The starting design is a 124-residue nanobody lying across strands, loops and helices of its target, a DUF2845 domain-containing protein from Hyphomicrobiales.

Target sequence: MLLAISAAWLGFKALRNLSRKQALTRRREELIGKYGQEVAEEILAGKVWQGMSEPQLLDSWGSPVEVGREVIRNKVKETWKYGQTGKNRFLNRVYLENGIVIGWKN

Starting nanobody: EVQLVESGGGLVRAGGSLRLSCAASLRTFTLGGYYMGWFRQDPGKEREFVAAINWSTGSTSYPDSVKGRFTISKDNARNAVYLQMNNLKPEDTAVYYCAVFRIGGSIDGEDSYWGQGTQVTVSS

Backbone model:
């Protein structure tokens, strides 16, 4: 009884870990297909860099909590806000110009 | 699925230092895509943000009230963060809570996790 319960529990853990590993492998392969291996690894690490596109930022950090947007002299400027800790308080801001990351603020 | 264990709190005189630790107990969970950090709360007051680190980038954030005095750091191997608190003041007295929350979320969101808290008391 006790030994059989332990074996079933271990089997459940192994199946869950395998399923998660397969999902991560599929995501890695998908990103490599989109951007090449070097960029894919940066995205999987959750990195942000100058020159990063909007799709890459979405793949890396996901959807922002809030987006500020303005158009000045034919340029679309956006502030993607992440990590809300209160009303109008955010831990990170990523600045985009015409869909390209130009900088960020901590 | 995430359990947070804080340690390092205690009683210290004004001007002193303490180092808080928080280790995340993870099974199939990774901290990529999350902030890990510290909040504090006095009895009868609102919870206050103290420090956070973006696990993926290492970027740190602090409010003006602690900037220059407190430093957060992480240990990837231990899934832990540390809060070095220098030049402590009586107004830093509070229960300090470790938290983990999503980069694309808020501290009040469904994907946030909290420790039980550790008391820090700064005497005059």
């Amino acid at each position: 009884m006790l030994l059989a319960i332990s074996a079933a529990w271990l089997g459940f853990k192994a199946l869950r870990n395998l399923s998660r590993k397969q999902a991560l492998t599929r995501r890695r392969e998908e990103l490599i297909g989109k951007y090449g291996q070097e960029v894919a690894e940066e995205i999987l690490a959750g990195k942000v860099w100058q020159g990063m596109s909007e799709p890459q930022l979405l793949d890396s950090w996901g959807s922002p909590v809030e987006v500020g947007r303005e158009v000045i002299r034919n340029k679309v400027k956006e502030t993607w806000k992440y990590g809300q800790t209160g009303k109008n308080r955010f831990l990170n801001r990523v600045y985009l110009e015409n869909g390209i990351v130009i900088g960020w603020k901590n | 699925e995430v359990q947070l264990v804080e340690s390092g709190g205690g009683l210290v005189r004004a001007g002193g230092s303490l180092r808080l630790s928080c280790a995340a107990s993870l099974r199939t969970f990774t901290l990529g895509g999350y902030y890990m950090g510290w909040f504090r709360q006095d009895p009868g007051k609102e919870r206050e943000f103290v420090a956070a680190i973006n696990w993926s980038t290492g970027s740190t954030s602090y409010p003006d009230s602690v900037k220059g005095r407190f430093t957060i750091s992480k240990d990837n191997a231990r899934n832990a963060v540390y809060l070095q608190m220098n030049n402590l003041k009586p107004e830093d007295t509070a229960v300090y809570y470790c938290a983990v929350f999503r980069i694309g979320g808020s501290i009040d969101g469904e994907d946030s996790y909290w420790g039980q808290g550790t008391q820090v008391t700064v005497s005059s």

Every structure and binding outcome here is a computer prediction, not a measurement. Numbering runs sequentially along each chain, without an antibody scheme.

The binder's CDR3 loop pairs backbone to backbone with the target: Ile103 hydrogen-bonds to target Gly83, and Gly105 and Ile107 to target Gln84. Binder Tyr35, Phe49 and Phe101 gather around target Leu91, while binder Phe39 rests on target Thr85. In CDR2, Asn54, Ser56 and Ser59 hydrogen-bond to the target's Asn92, Ala45 backbone and Asn106, respectively. In CDR1, Thr28 meets target Arg20. Each variant is made from, and compared with, the best design so far, called the baseline.

## Alanine at 61

Is p.Ser61Ala worth synthesizing if the goal is tighter binding? No, it is predicted to bind worse. Binder Ser61, in CDR2, only grazes target Leu91 and Asn106, yet with alanine the complex cannot be placed reliably. The hydroxyl may matter, though such faint contacts do not show why.

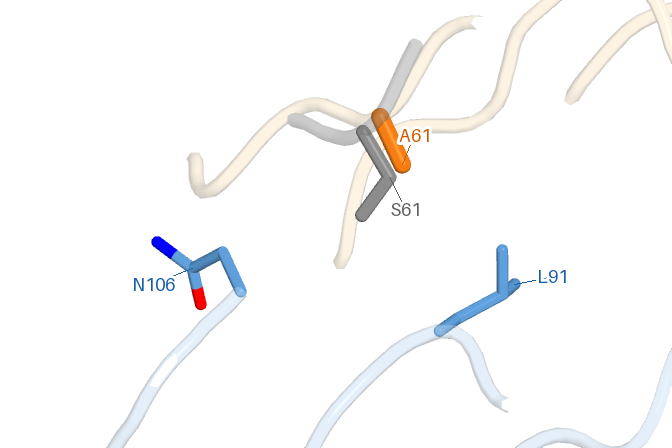
The p.Ser61Ala site, with the old side chain gray, the new one orange, and target Leu91 and Asn106 blue. Each close-up shows one of several predicted models, with close polar atoms joined by dashes; the text goes by what most predictions agree on, which may be fewer bonds.

## Threonine at 35

Where does p.Tyr35Thr belong: stronger binder, weaker binder or no change? Weaker, by prediction. Binder Tyr35, in CDR1, lies against target Tyr82, Gly83, Leu91 and Asn92 and hydrogen-bonds to the last. The variant's geometry is uncertain, but threonine is probably too short to cover that surface.

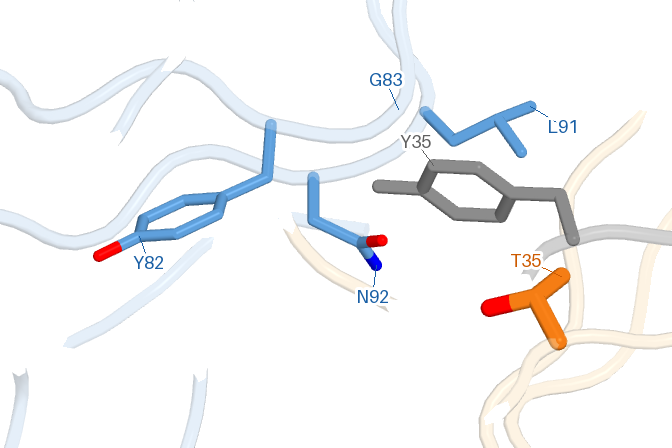
The p.Tyr35Thr site with target Tyr82, Gly83, Leu91 and Asn92.

## Lysine at 27

Does p.Arg27Lys weaken or strengthen binding? Neither; predicted binding is steady, and the baseline stays. Binder Arg27 sits near another positive charge, target Arg16, whereas lysine brushes target Asn17. Binder Glu1 gains a salt bridge to target Arg16, and binder Tyr35 loses its packing against target Tyr82, changes that may offset each other.

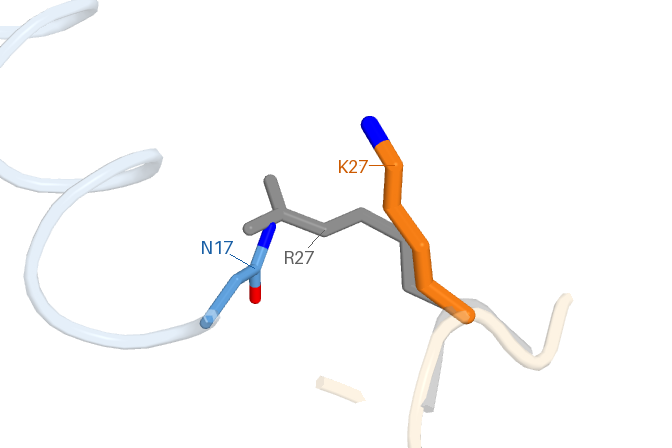
The p.Arg27Lys site near target Asn17, with the old binder laid onto the new pose.

## Serine at 60, glutamine at 105

Could p.Thr60Ser + p.Gly105Gln cost the binder some grip? No, the computed grip stays about as before, and neither mutation is kept. Binder Thr60 has no lasting target contact, and binder Gly105 bonds to target Gln84 through its backbone, which glutamine could also do. The variant has no dependable structure to confirm this.

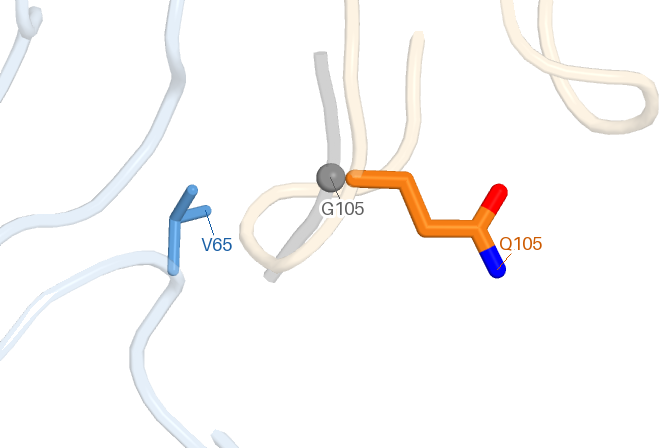
The p.Gly105Gln site near target Val65, with the variant laid onto the baseline pose.

## Leucine at 61, asparagine at 106

Which binds more strongly, p.Ser61Leu + p.Ser106Asn or the baseline? The baseline is predicted to. There, binder Ser61 skims target Leu91 and Asn106, and binder Ser106 rests against target Gln84. Either larger replacement might crowd its neighbors, but the variant's placement is unclear and neither mutation can be singled out.

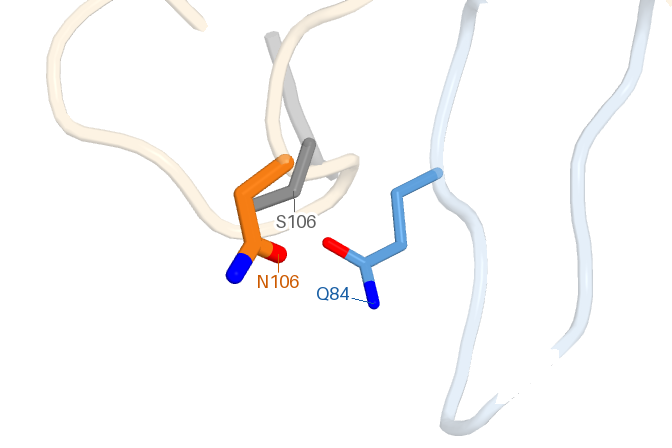
The p.Ser106Asn site near target Gln84, with the variant laid onto the baseline pose.

## Lysine at 61

Would p.Ser61Lys be worth making for tighter binding? No, expect weaker binding. A long, charged side chain replaces a small one beside target Leu91 and Asn106, and no reliable arrangement emerges. Since alanine also loses, excess size alone cannot explain this position; it may prefer a small residue with a hydroxyl.

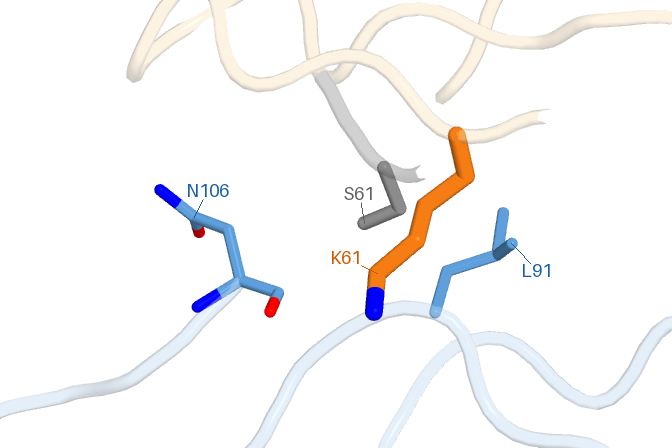
The p.Ser61Lys site with target Leu91 and Asn106.

## Proline at 27

Is p.Arg27Pro a stronger binder, a weaker one or no change? No change is predicted, so arginine stays. Proline removes the like charge near target Arg16 and makes no persistent contact. Meanwhile, binder Phe101 loses its packing against target Gly83, and binder Ile107 releases target Gln84 and Thr85. Relief of repulsion may be offset, or may simply matter little.

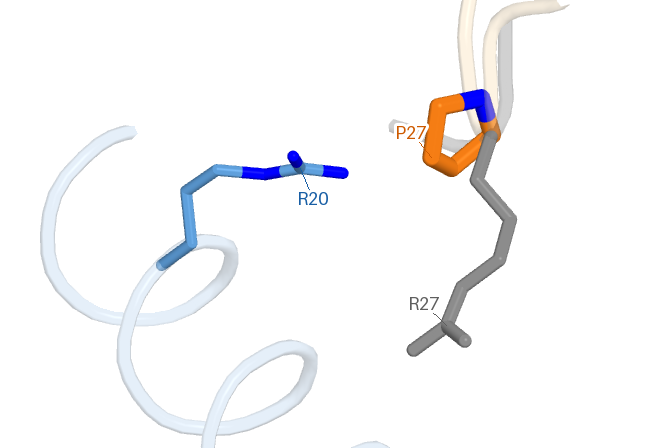
The p.Arg27Pro site near target Arg20, with the old binder laid onto the new pose.

## Threonine at 61

Does p.Ser61Thr strengthen binding or weaken it? Neither, as modelled, and serine remains. Where serine lightly touches target Leu91 and Asn106, threonine packs against that leucine. It is the only tolerated replacement among those tried here and the only one with a hydroxyl, which supports a preference for that chemistry.

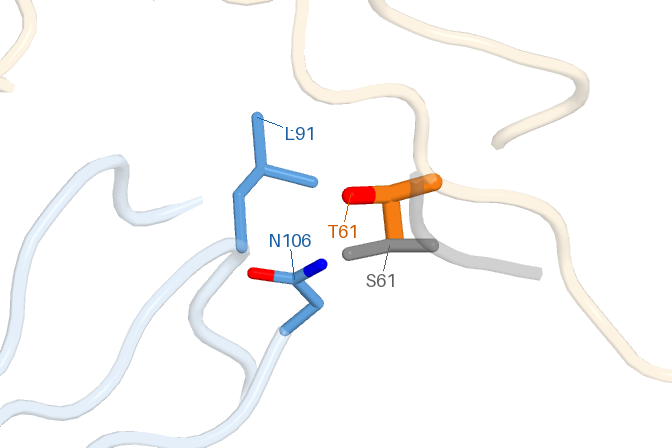
The p.Ser61Thr site with target Leu91 and Asn106.

## Aspartate at 35

Could p.Tyr35Asp loosen the binder's hold? Yes, the predicted hold loosens. The ring spanning target Tyr82, Gly83, Leu91 and Asn92 is gone, and the binding geometry becomes uncertain. Aspartate, like threonine, can form hydrogen bonds, so the two losses suggest that tyrosine's reach and broad surface are what count.

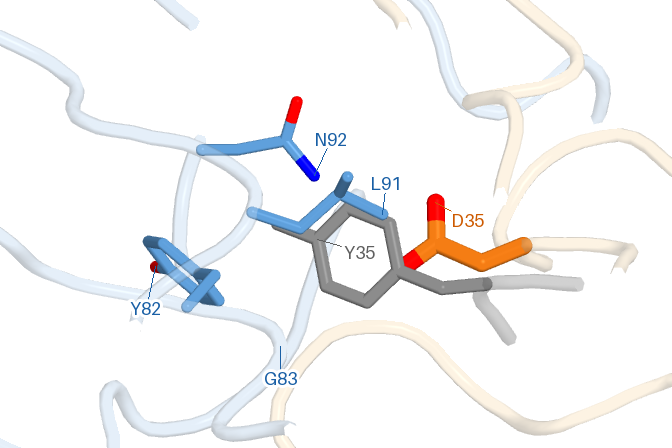
The p.Tyr35Asp site with target Tyr82, Gly83, Leu91 and Asn92.

## Leucine at 103

How does p.Ile103Leu rank against the baseline? The variant is predicted to bind far more strongly and becomes the baseline. Binder Ile103 packs against target Trp61 and Tyr82; leucine keeps only the Trp61 packing, along with the backbone bond to target Gly83. Moving the branch point one carbon outward may improve the fit against tryptophan, but the contacts alone do not explain so large a gain.

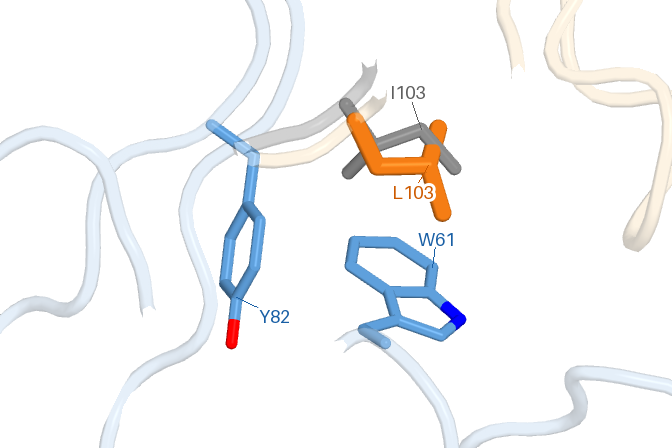
The p.Ile103Leu site with target Trp61 and Tyr82.

## Tyrosine at 101

Does p.Phe101Tyr merit synthesis as a tighter binder? No, it is predicted to bind far worse. Binder Phe101, in CDR3, presses against target Gly83, Thr85 and Leu91. The variant cannot be positioned with confidence; its added hydroxyl may lack room or a hydrogen-bonding partner.

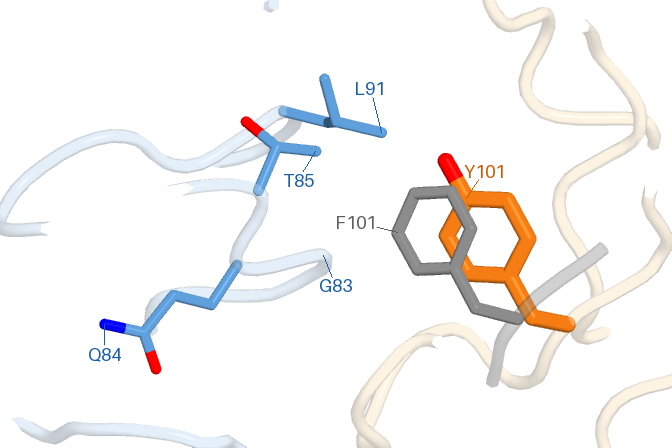
The p.Phe101Tyr site with target Gly83, Gln84, Thr85 and Leu91.

## Tryptophans at 54 and 104

Which bin takes p.Asn54Trp + p.Gly104Trp: stronger, weaker or unchanged? Far weaker, by prediction. Binder Asn54 hydrogen-bonds to target Asn92, while binder Gly104 grazes target Ser63, Val65 and Tyr82. Two bulky rings plausibly overfill these spaces, but the variant yields no trustworthy structure, and either mutation could be responsible.

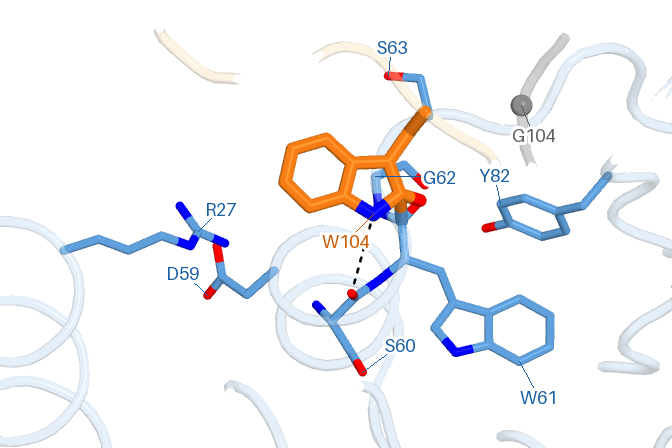
The p.Gly104Trp site with target residues including Trp61, Ser63 and Tyr82.

## Tyrosine at 52

Does p.Ala52Tyr weaken or strengthen binding? It greatly weakens predicted binding. Binder Ala52, in CDR2, just reaches target Leu91, and with tyrosine no convincing fit appears. Light contact need not mean spare room: three aromatic binder residues already surround that leucine, and a fourth may crowd them.

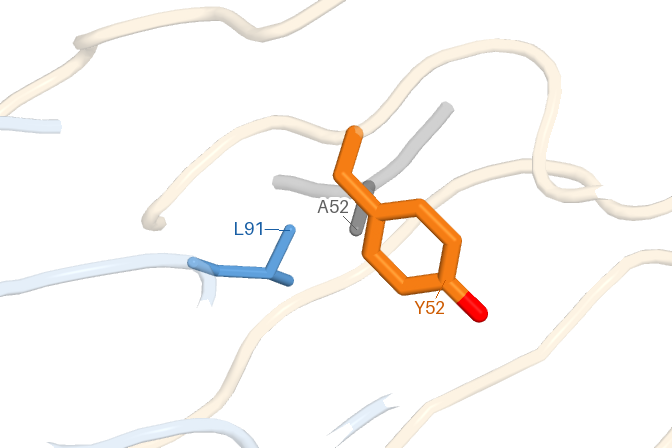
The p.Ala52Tyr site with target Leu91.

## Arginine at 56

Could p.Ser56Arg cost some grip? No, the computed grip tightens, and arginine joins Leu103 in the baseline. Just before this mutation, binder Ser56 simply rests against target Gly46. Arginine retains that contact and hydrogen-bonds to the backbones of target Ile43 and Ser60, both in helices. Its long reach and hydrogen-bond donors suit backbone carbonyls, which probably outweighs the lost bond between binder Ser59 and target Asn106.

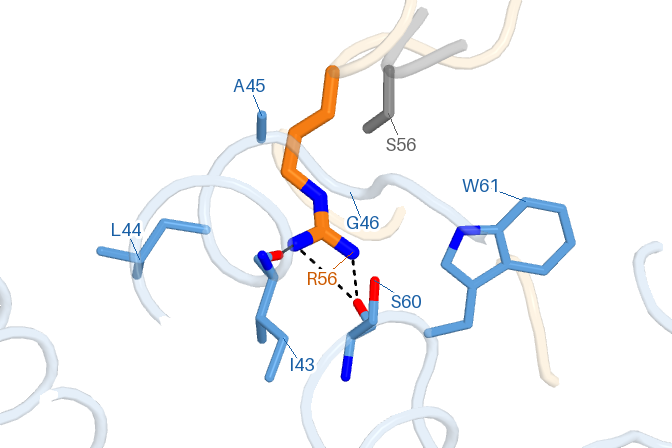
The p.Ser56Arg site with target residues including Ile43, Gly46 and Ser60.

## Valine at 107

Which holds the target more strongly, p.Ile107Val or the baseline? Neither; the predictions look equivalent, and isoleucine stays. Both residues bond to the backbone of target Gln84 and lean on target Thr85, so isoleucine's extra carbon seems to add little.

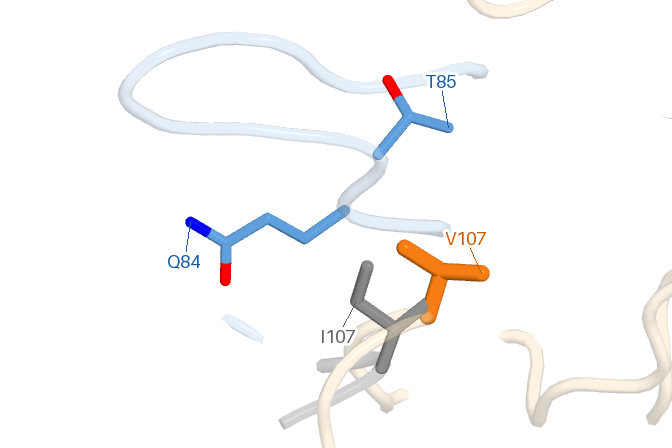
The p.Ile107Val site with target Gln84 and Thr85.

## Isoleucine at 54

Is p.Asn54Ile worth synthesizing for a tighter hold? No, it is expected to bind far worse. In this baseline, binder Asn54 merely brushes target Trp61, and the variant's placement is unresolved, so contacts do not explain the drop. A branched, nonpolar side chain may fit badly where asparagine earlier bonded to target Asn92.

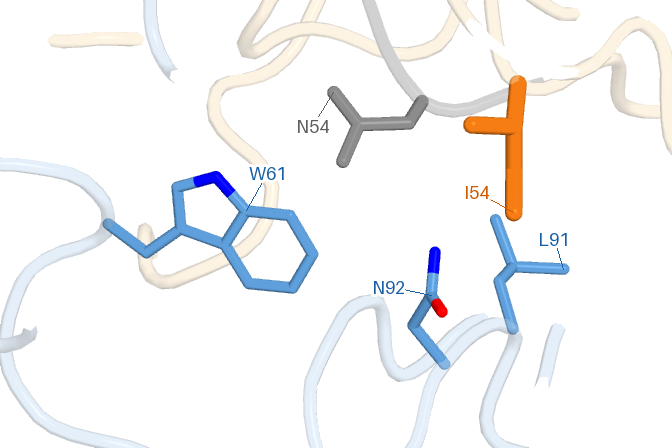
The p.Asn54Ile site with target Trp61, Leu91 and Asn92.

## Serine at 57, proline at 102

Should p.Thr57Ser + p.Arg102Pro be sorted as stronger, weaker or unchanged? Stronger, as computed, and both mutations enter the baseline. Binder Thr57 packs against target Gly46, whereas serine only skims target Ala45 and Gly46. Binder residue 102 grazes target Gly83 before and after. Binder Ser59 regains its bond to target Asn106, while binder Ser106 loses its packing against target Gln84. Proline might steady CDR3, but the contacts offer no clear explanation, and neither mutation can take the credit alone.

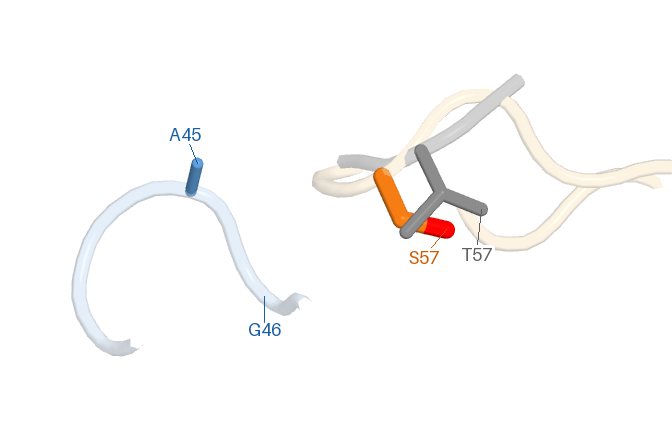
The p.Thr57Ser site with target Ala45 and Gly46.

## Valine at 107 revisited

On this baseline, does p.Ile107Val weaken or strengthen binding? Neither; modelled binding holds steady, and isoleucine again stays. The backbone bond to target Gln84 and the packing against target Thr85 persist. Elsewhere, binder Ser106 recovers its contact with target Gln84 as binder Ser59 loses its bond to target Asn106.

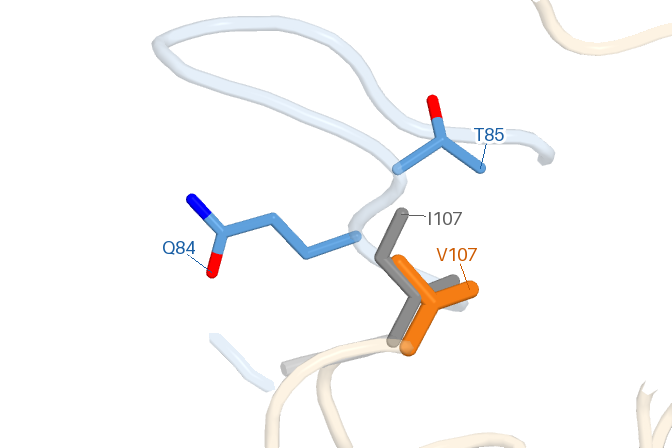
The p.Ile107Val mutation beside target Gln84 and Thr85.

## Alanine at 103

Could p.Leu103Ala cost the binder some of its grip? Yes, the predicted grip loosens sharply, so leucine stays. Alanine preserves the backbone bond to target Gly83 but loses the packing against target Trp61. Binder Ala52 now packs against target Leu91, binder Ser57 against target Gly46, and binder Ser61 bonds to the backbone of target Leu91. These additions fail to compensate, suggesting that covering the tryptophan matters more.

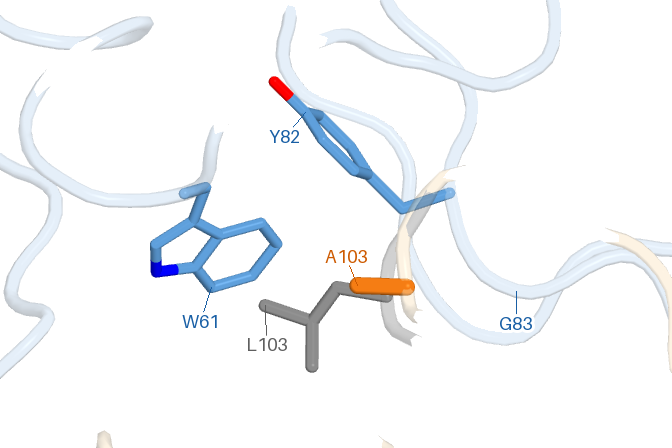
The p.Leu103Ala site with target Trp61, Tyr82 and Gly83.

## What the target wants

The best design carries p.Ser56Arg + p.Thr57Ser + p.Arg102Pro + p.Ile103Leu. It is predicted to bind far better than the start, with a confidently modelled interface.

Final nanobody: EVQLVESGGGLVRAGGSLRLSCAASLRTFTLGGYYMGWFRQDPGKEREFVAAINWRSGSTSYPDSVKGRFTISKDNARNAVYLQMNNLKPEDTAVYYCAVFPLGGSIDGEDSYWGQGTQVTVSS

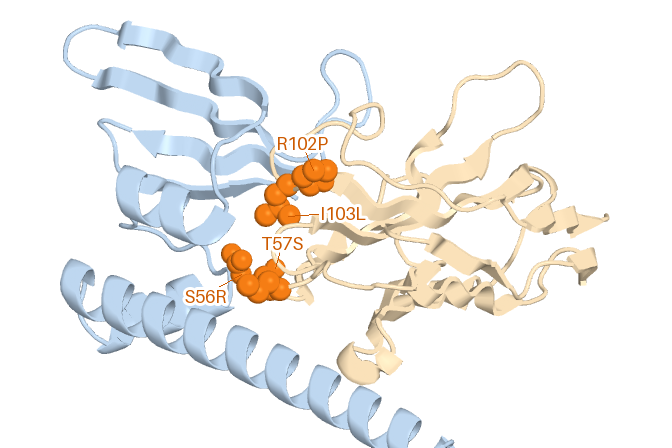
The whole final complex, with the target pale blue, the binder pale orange and side chains that differ from the start as orange spheres.

The predictions favor a CDR3 whose residues 103, 105 and 107 pair with the backbone of target Gly83 and Gln84, with a nonpolar side chain covering target Trp61. Leucine at binder position 103 does far better than either isoleucine or alanine, while isoleucine and valine serve equally at 107 against target Thr85. Around target Leu91, they favor the binder's aromatic Tyr35 and Phe101. Framework Phe39 and Phe49 also make contact, though neither is varied.

In CDR2, the predictions favor arginine at 56, which in the final design lies against target Ala45 and Gly46 and bonds to the backbone of target Ser60. Binder Ser59 adds a bond to target Asn106 that comes and goes between variants. Binder Ser57 and Pro102 are supported only as a pair, and binder position 61 fares best with serine or threonine.

On the binder, the predictions disfavor short polar residues at 35, tyrosine at 52 or 101, isoleucine at 54, paired tryptophans at 54 and 104, and alanine or lysine at 61. Several of these positions hardly touch the target, yet the predictions still favor keeping their small original side chains.